# Mutating a nanobody against a DUF1934 protein

The target is a DUF1934 domain-containing protein from Ligilactobacillus faecis: MVVKAQEVTITLKTIQTQANDVEEYDLETKGELFQKGETLYLRYEEELEGQTVKTTFKIKDEQLLLTRRERALSSSLDLRPGQLTTTRYQTQYGALYLEVNCLKYTFKRVDEKTGQLKATYELSNGQEILGKYKLRLQFKA

The starting binder is a 113-residue nanobody: QVQLQESGGGLVQAGGSLRLSCAASGNISSRSEFGWYRQAPGKEREFVAAIPPYGFTFYADSVKGRFTISRDNAKNTVYLQMNSLKPEDTAVYYCASGGNRYWGQGTQVTVSS

Here is the predicted structure of the unmutated complex.
Amino acid sequence: MVVKAQEVTITLKTIQTQANDVEEYDLETKGELFQKGETLYLRYEEELEGQTVKTTFKIKDEQLLLTRRERALSSSLDLRPGQLTTTRYQTQYGALYLEVNCLKYTFKRVDEKTGQLKATYELSNGQEILGKYKLRLQFKA
Amino acid sequence: QVQLQESGGGLVQAGGSLRLSCAASGNISSRSEFGWYRQAPGKEREFVAAIPPYGFTFYADSVKGRFTISRDNAKNTVYLQMNSLKPEDTAVYYCASGGNRYWGQGTQVTVSS
């Protein structure tokens, strides 16, 4: 059943390559860590352009489901190493369908309150690569 | 807070081209969504083009194939390349961000026949 959430400090680094542009995104924030069954949940909020974005990591040994939700926008990235998945990216202008190619995914847990997650993935429209991402997340109490 | 400033408007003959620029500053990143809208006199502001994150683009049917939206994240600038311009493209063009929370002051585009 649902257990009480544990507050953790989250450190996230994402390197995004899109066409000729490379951008690094860094975040340090407080979040909630809890276990439900065999799935570890990590949740936090961040601001983008004055809007609160709610982000959830659903963490398993061989799968990461990354969900981001703000007001009218939502996305859910399904990262499974060696597998091509599809995600729907909802915008105010319509829905976009992304193919997600997870090249690498590792999750290492030092203890119940400390862990590290790394993922490398590509987004495409089925014909060309739209962006490449390297993600590193650490949490600790 | 986001600040937007358009430039590049002007007078052009039908069939001609213009490139609009939107310089953005403040709390923005490659994760920001940008759009172009236009408003002709006496009409409501209408959607023209948008460039959400991940390199996608959206266009109003009336401009598909003629207009191209792009962005240069290093310069925090969004562009609208307008080709094969028609008199009905005459309008003030606005740049928007933040789900249409932030707007520039607009730049006039006038297409003569």
């Amino acid at each position: 059943m649902v257990v009480k959430a544990q507050e953790v400090t989250i450190t996230l680094k994402t390197i995004q390559t899109q066409a000729n542009d490379v951008e690094e995104y860094d975040l340090e924030t407080k979040g909630e860590l809890f276990q439900k069954g065999e799935t570890l949940y990590l949740r936090y909020e961040e601001e983008l352009e004055g809007q609160t974005v709610k982000t959830t990591f659903k963490i398993k040994d061989e799968q990461l489901l990354l969900t981001r939700r703000e007001r009218a926008l939502s996305s859910s990235l399904d990262l499974r190493p060696g597998q091509l998945t599809t995600t729907r990216y909802q915008t105010q202008y319509g829905a976009l369908y992304l193919e997600v190619n997870c090249l690498k995914y590792t999750f290492k847990r030092v203890d119940e309150k400390t862990g590290q997650l790394k993922a490398t993935y590509e987004l495409s429209n089925g014909q060309e690569i739209l962006g490449k991402y390297k993600l590193r997340l650490q949490f600790k109490a | 807070q986001v600040q937007l400033q358009e430039s590049g408007g002007g007078l052009v003959q039908a069939g001609g081209s213009l490139r609009l620029s939107c310089a953005a500053s403040g709390n923005i990143s490659s994760r920001s969504e940008f759009g172009w809208y236009r408003q002709a006199p006496g009409k409501e502001r209408e959607f023209v083009a948008a460039i959400p994150p991940y390199g996608f683009t959206f266009y109003a049917d009336s401009v598909k194939g003629r207009f191209t939206i792009s962005r240069d994240n290093a310069k925090n600038t969004v562009y609208l390349q307008m080709n094969s311009l028609k008199p009905e493209d005459t309008a003030v063009y606005y740049c928007a961000s933040g789900g249409n929370r932030y707007w520039g002051q607009g730049t006039q585009v006038t297409v003569s026949s």

Numbering is sequential along each chain, with no antibody scheme. Residues belong to the binder unless labeled as the target's.

The site spans strands and loops. Target Y93 lies against binder E33, Y37, F47, A50 and F58. Aromatic residues of CDR2, the second binding loop, cover target Y89, L96, L98, L123 and L130, while CDR1 and CDR3 meet at target E49.

Every structure and binding outcome here is computed, and none is measured. Each step mutates the baseline, the best design so far.

## CDR1 and the CDR2 aromatics

Step 1 is R31L. R31 forms a salt bridge with target E46 and rests on target L48, near the like charge of target R68. The binder bearing R31L is predicted to stick worse than the baseline. No reliable pose emerges, so blaming the lost salt bridge is only an inference.

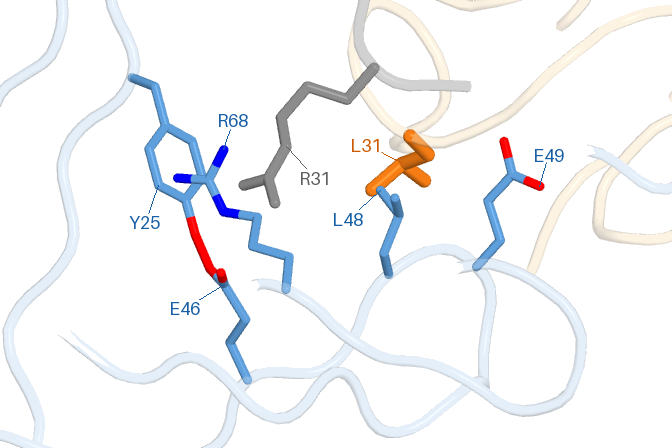
R31L laid onto the earlier pose near target Y25, E46, L48, E49 and R68, with the old side chain gray, the new one orange and target residues blue. Only one of the repeated predictions is pictured each time, with dashes for its possible hydrogen bonds; a bond that most other predictions lack is treated as absent in the text.

Step 2 is E33F+F58H. E33 hydrogen-bonds to target Q92 and Y93, and F58 covers target Y93, G94 and L96. Predicted affinity stays about level, and the baseline stands. The pose shifts, putting F33 against target R68, E70, L73 and Y89, and H58 against target T87, Y89 and L96. The new contacts may simply offset the old.

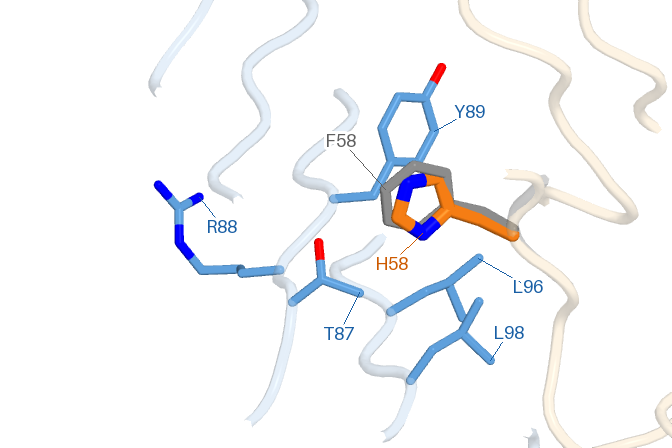
F58H, with the old binder laid onto the new pose, near target T87, Y89 and L96.

Step 3 is Y54R. Y54 nestles among target Y89, L123 and Y133, with a backbone hydrogen bond to target Q18. With Y54R, the binder is expected to bind less tightly. Its placement is uncertain, but a charge probably suits this hydrophobic patch poorly.

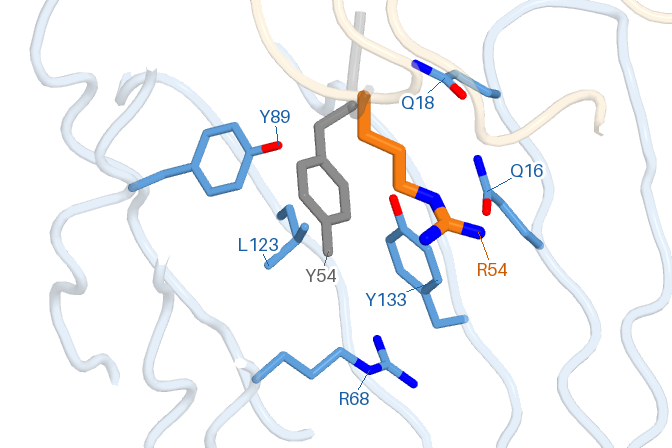
Y54R laid onto the earlier pose near target Q18, Y89, L123 and Y133.

Step 4 is E33Q+F56L. E33 bonds to target Q92 and Y93, while F56 lies across target L96, L98 and L130. As modeled, the pair appears to impair binding. No dependable pose results. Leucine may cover the target leucines less fully than a ring, though either mutation could be responsible.

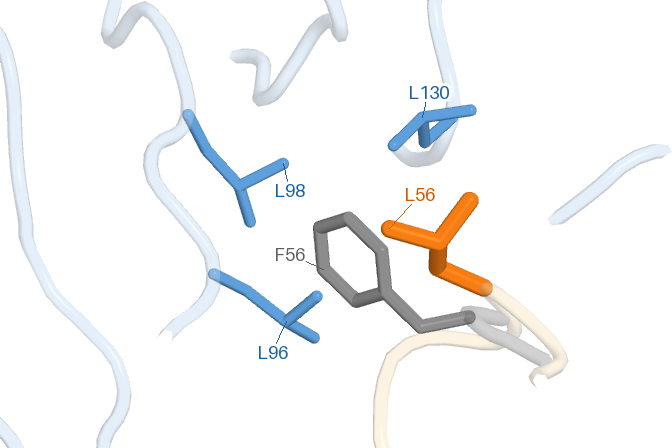
F56L beside target L96, L98 and L130.

Step 5 is P52V+Y54F. P52 only grazes target L96, and Y54 sits against target Y89, L123 and Y133. This binder is predicted to stick far better and becomes the baseline. V52 contacts target T91 and Y93, and F54 contacts target Y89, L98 and L123, although E33 loses its hydrogen bond and packing with target Y93. Better nonpolar packing is the likely reason, with neither mutation's share isolated.

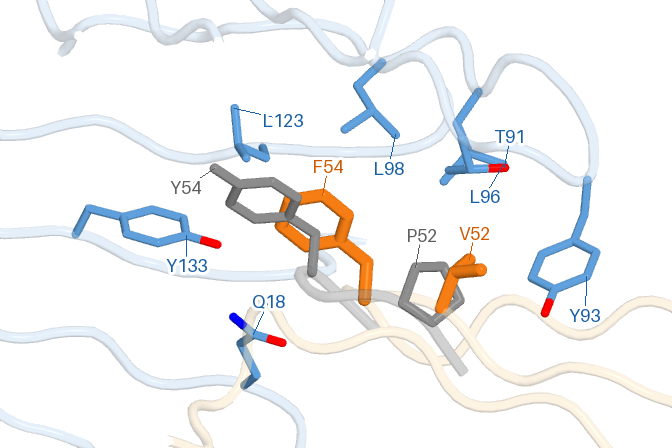
P52V+Y54F among target T91, Y93, L96, L98, L123 and Y133.

## CDR3 and the base of CDR1

Step 6 is G98S, at a CDR3 glycine that now just brushes target E49. Computed affinity stays about level, so the serine is not kept. S98 touches and hydrogen-bonds to target E49, a bond that may only repay the cost of displacing water.

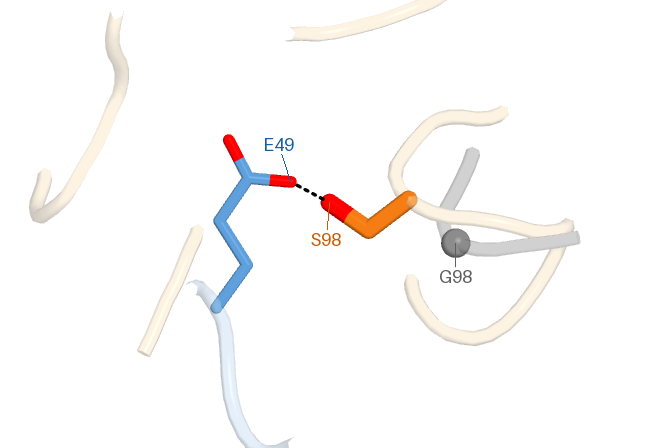
G98S beside target E49.

Step 7 is G98R, at the same glycine beside target E49. The binder is expected to bind more tightly, and R98 joins the baseline. It lies along target L48, Q51 and E70 and forms salt bridges with target E49 and E70. Its length and positive charge probably let it engage both carboxylates, where serine reaches only one.

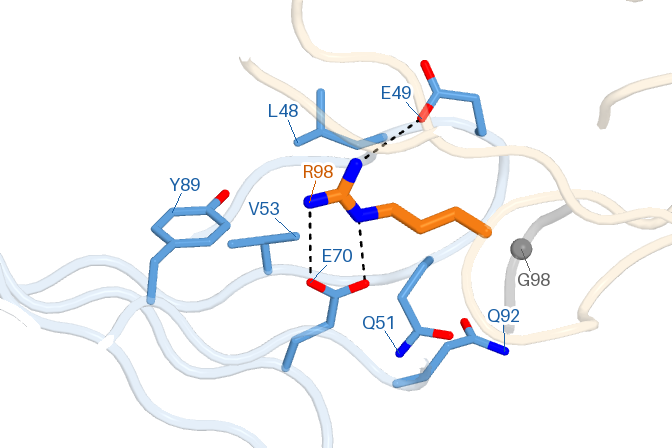
G98R among target L48, E49, Q51 and E70.

Step 8 is G35L. G35, at the end of CDR1, makes only slight contact with target Y93. In the model, the mutation appears to impair binding severely. L35 presses on that tyrosine, but V52 loses target T91, and G99 and N100 lose their hydrogen bonds to target Q92. The added bulk probably keeps this target loop from seating.

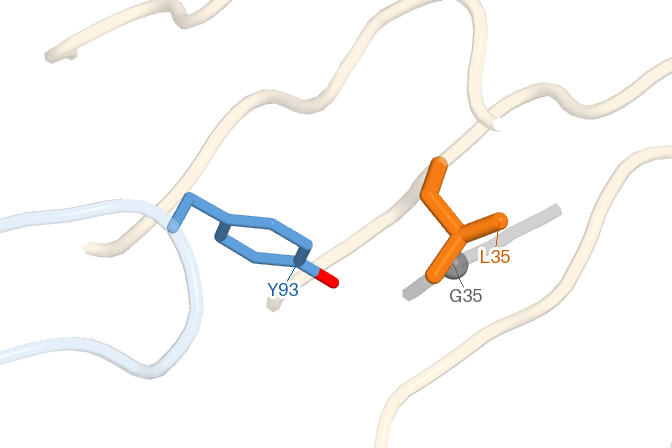
G35L beside target Y93.

Step 9 is S32V+R98N. S32 hydrogen-bonds to target E49, and R98 bridges target E49 and E70. The double mutant is predicted to stick far worse than the baseline. V32 finds no lasting contact, and N98 offers just a hydrogen bond to target E49. Both mutations plausibly loosen the hold on this acidic region.

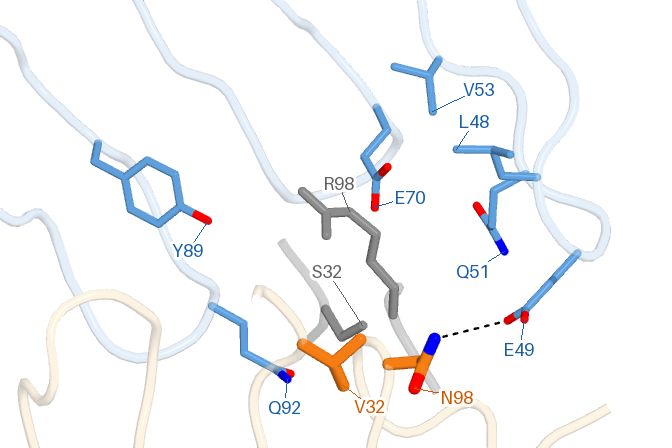
S32V+R98N near target L48, E49, Q51 and E70.

## The leucine patch and the acidic residues

Step 10 is S29A+F56K. S29 hydrogen-bonds to target E23, and F56 covers target L96, L98 and L130. Predicted affinity falls. K56 retains only target L96, and CDR1 rearranges its contacts, with the A29 backbone bonding to target E49. Lysine is probably a poor cover for leucines, though the CDR1 change may also contribute.

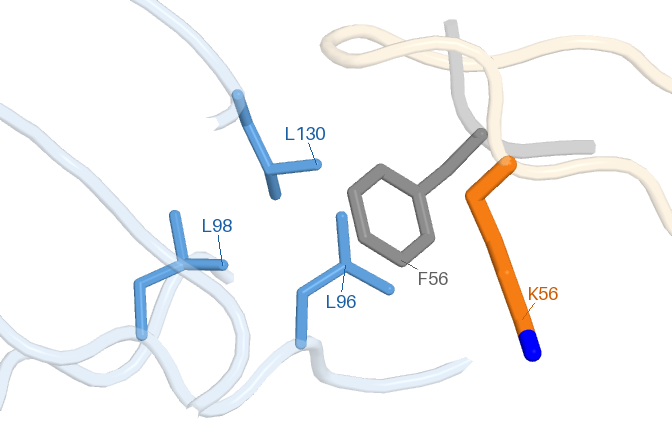
F56K beside target L96, L98 and L130.

Step 11 is F58Q, replacing the CDR2 ring that spans target Y93, G94 and L96. The binder is expected to bind much less tightly. Q58 keeps only target Y93. A flat ring seems valuable here, which also fits the level result for histidine alongside E33F.

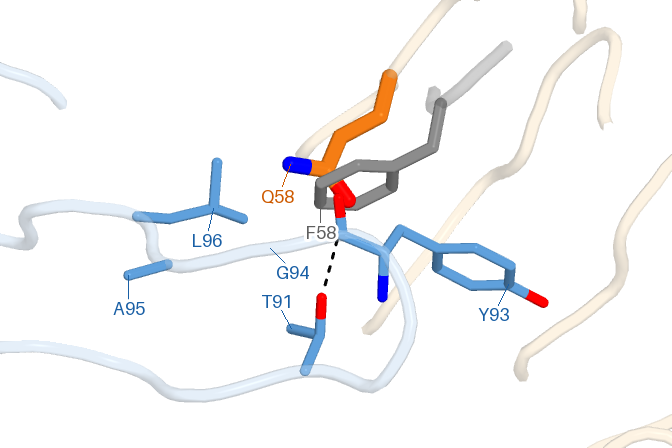
F58Q beside target Y93, G94 and L96.

Step 12 is S29R+R98L. S29 bonds to target E23, and R98 pairs with target E49 and E70. The modeled combination appears to impair binding. R29 rests on target Y25 and bonds through its backbone to target E49, which the new leucine also touches. Lost salt bridges are a likely cause: those of R98 disappear, as does the one from R31 to target E46.

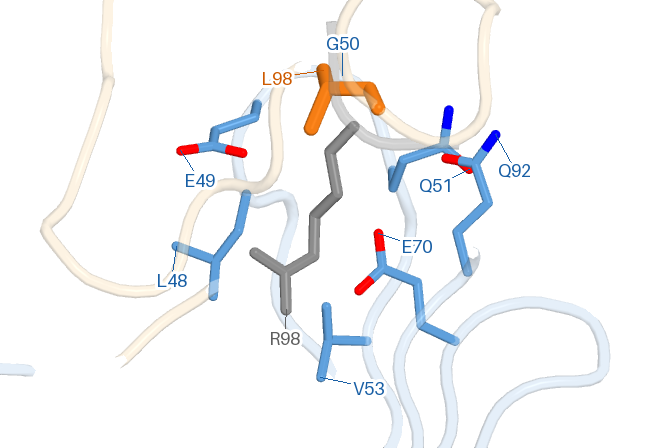
R98L near target L48, E49, Q51 and E70.

Step 13 is P53A+R98Y. P53 skims target Y89 and L96, while R98 holds target E49 and E70. This binder is predicted to stick far worse than the baseline. A53 meets target Y89, and Y98 preserves much of the arginine's packing and hydrogen-bonds to target E70. However, G99 and N100 lose their bonds to target Q92. Packing may be no substitute for charge here, although P53A clouds the comparison.

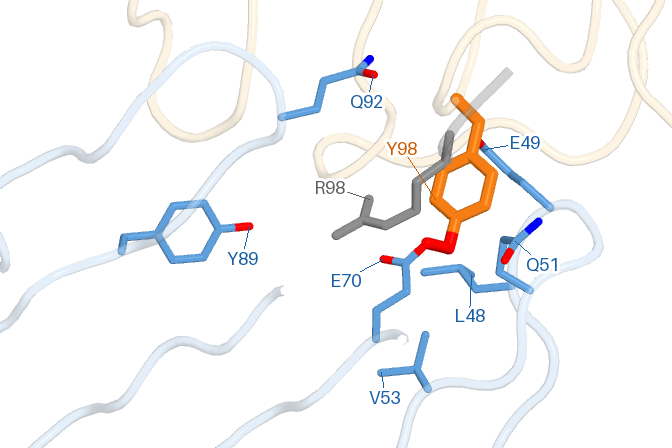
R98Y near target L48, E49, Q51 and E70.

## Around target Y93

Step 14 is E33I+A50G. E33 is by now only loosely in touch with target E49, T91, Q92 and Y93, and A50 abuts target Y93. Predicted affinity rises, and both mutations enter the baseline. I33 contacts target L73 and Y93 and makes a backbone hydrogen bond to target E49. Binder G50 hardly reaches target Y93, which gains a bond from the F34 backbone. Isoleucine may replace an underused charge with packing while glycine makes room, but the effects cannot be separated.

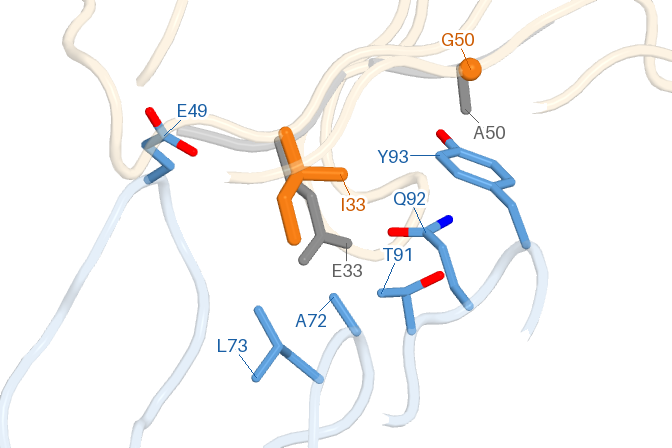
E33I+A50G among target E49, L73, Q92 and Y93.

Step 15 is R31K+G35A. R31 now lies on target Y25, near target R68, and the G35 backbone bonds to target Y93. As modeled, the pair appears to impair binding greatly. K31 merely grazes target E49. A35 touches target Y93, but I33 and F34 lose their contacts with it. The echo of G35L suggests that even a methyl group crowds the tyrosine, though losing R31 may matter too.

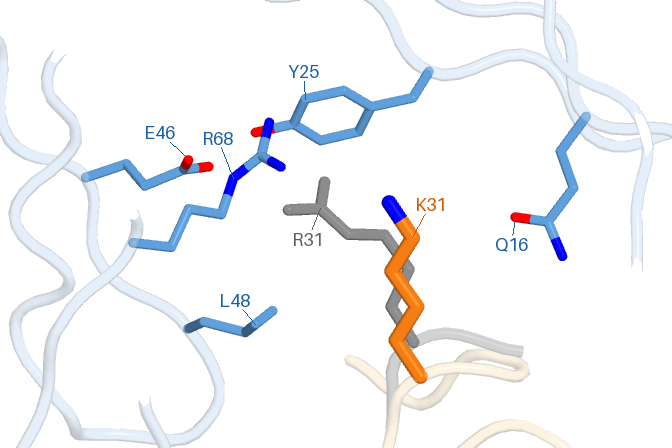
R31K near target Y25, E46, L48 and R68.

Step 16 is I33T+V52L. I33 sits against target L73 and Y93, and V52 against target T91 and Y93. The binder bearing both mutations is predicted to stick far worse than the baseline. There is no trustworthy pose to explain why. Added polarity at 33 or added bulk at 52 could disturb the fit around the tyrosine.

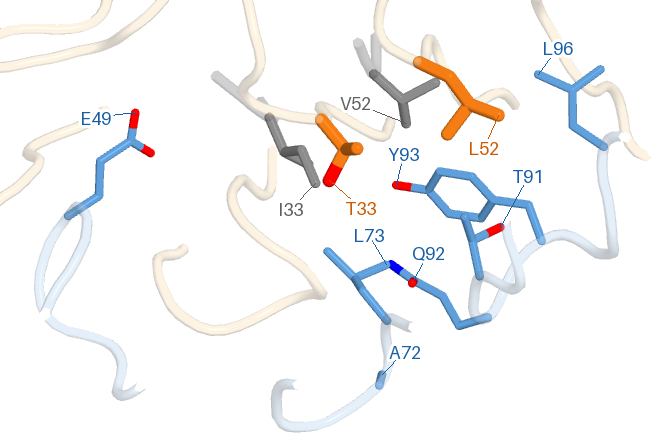
I33T+V52L near target L73, T91 and Y93.

## The CDR2 and CDR3 flanks

Step 17 is F56Y, at the ring covering target L96, L98 and L130. Computed affinity rises, and Y56 joins the baseline. It stays on target L96 and L130 and adds a hydrogen bond to target N125. Keeping the ring while reaching a polar neighbor likely explains the gain, even though the F34 and G35 backbones lose their bonds to target Y93.

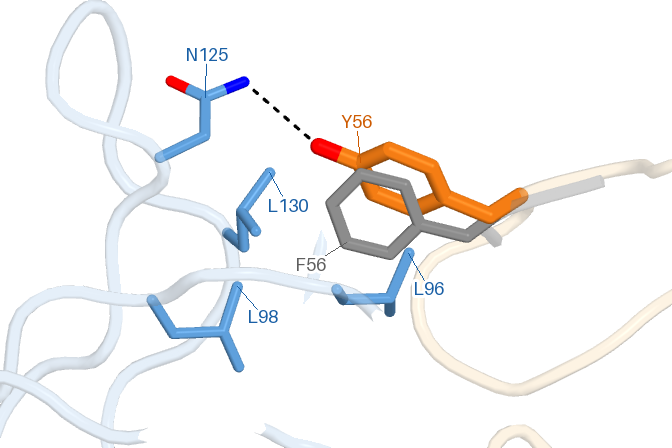
F56Y beside target L96, L98, N125 and L130.

Step 18 is S29F+G99F. S29 lightly touches target E23, and the G99 backbone bonds to target Q92. With these mutations, the binder is expected to bind much less tightly. F29 remains peripheral, while F99 keeps the backbone bond and spreads over target Q51, E70, R71, A72 and L73. Meanwhile, S30 and I33 lose hydrogen bonds to target Q16 and E49, respectively, and P53 leaves target L73. The new bulk may displace more useful contacts than it adds.

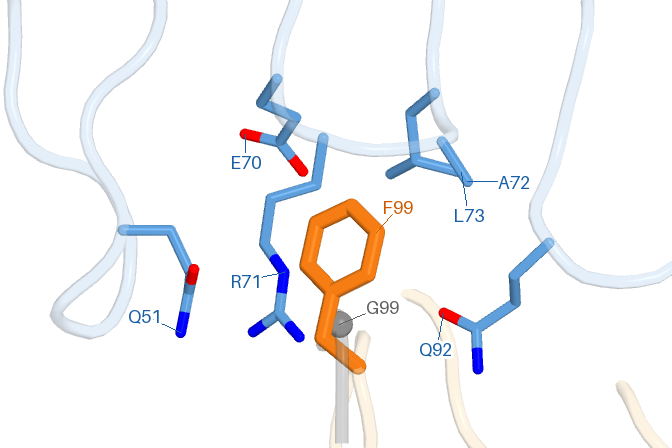
G99F among target Q51, E70, R71, A72, L73 and Q92.

## The whole interface

The best design carries E33I+A50G+P52V+Y54F+F56Y+G98R and is predicted, with a confident interface, to bind far better than the start: QVQLQESGGGLVQAGGSLRLSCAASGNISSRSIFGWYRQAPGKEREFVAGIVPFGYTFYADSVKGRFTISRDNAKNTVYLQMNSLKPEDTAVYYCASRGNRYWGQGTQVTVSS

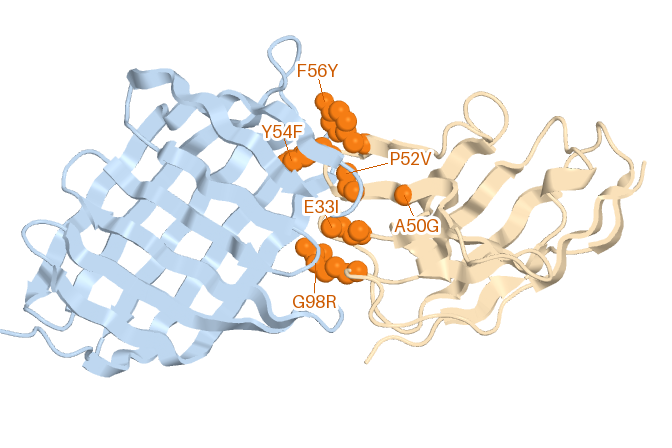
The final complex, with the target pale blue, the binder pale orange and side chains that differ from the start as orange spheres.

The predictions favor aromatic rings over the target's hydrophobic surface: phenylalanine at binder positions 54 and 58, and tyrosine at 56, within reach of target N125. Around target Y93, they favor branched nonpolar residues at 33 and 52 and glycine at 35 and 50, although the choices at 33, 50 and 52 rest on paired mutations. At 98, they favor arginine, long and charged enough to bridge target E49 and E70. R31 and S32 appear worth keeping.

The predictions disfavor positive charge at 54 or 56, loss of the ring at 58, neutral replacements for R98, and added bulk at 35 or possibly 99. A side chain that touches more of the target can still accompany weaker predicted binding when other binder residues lose their hold.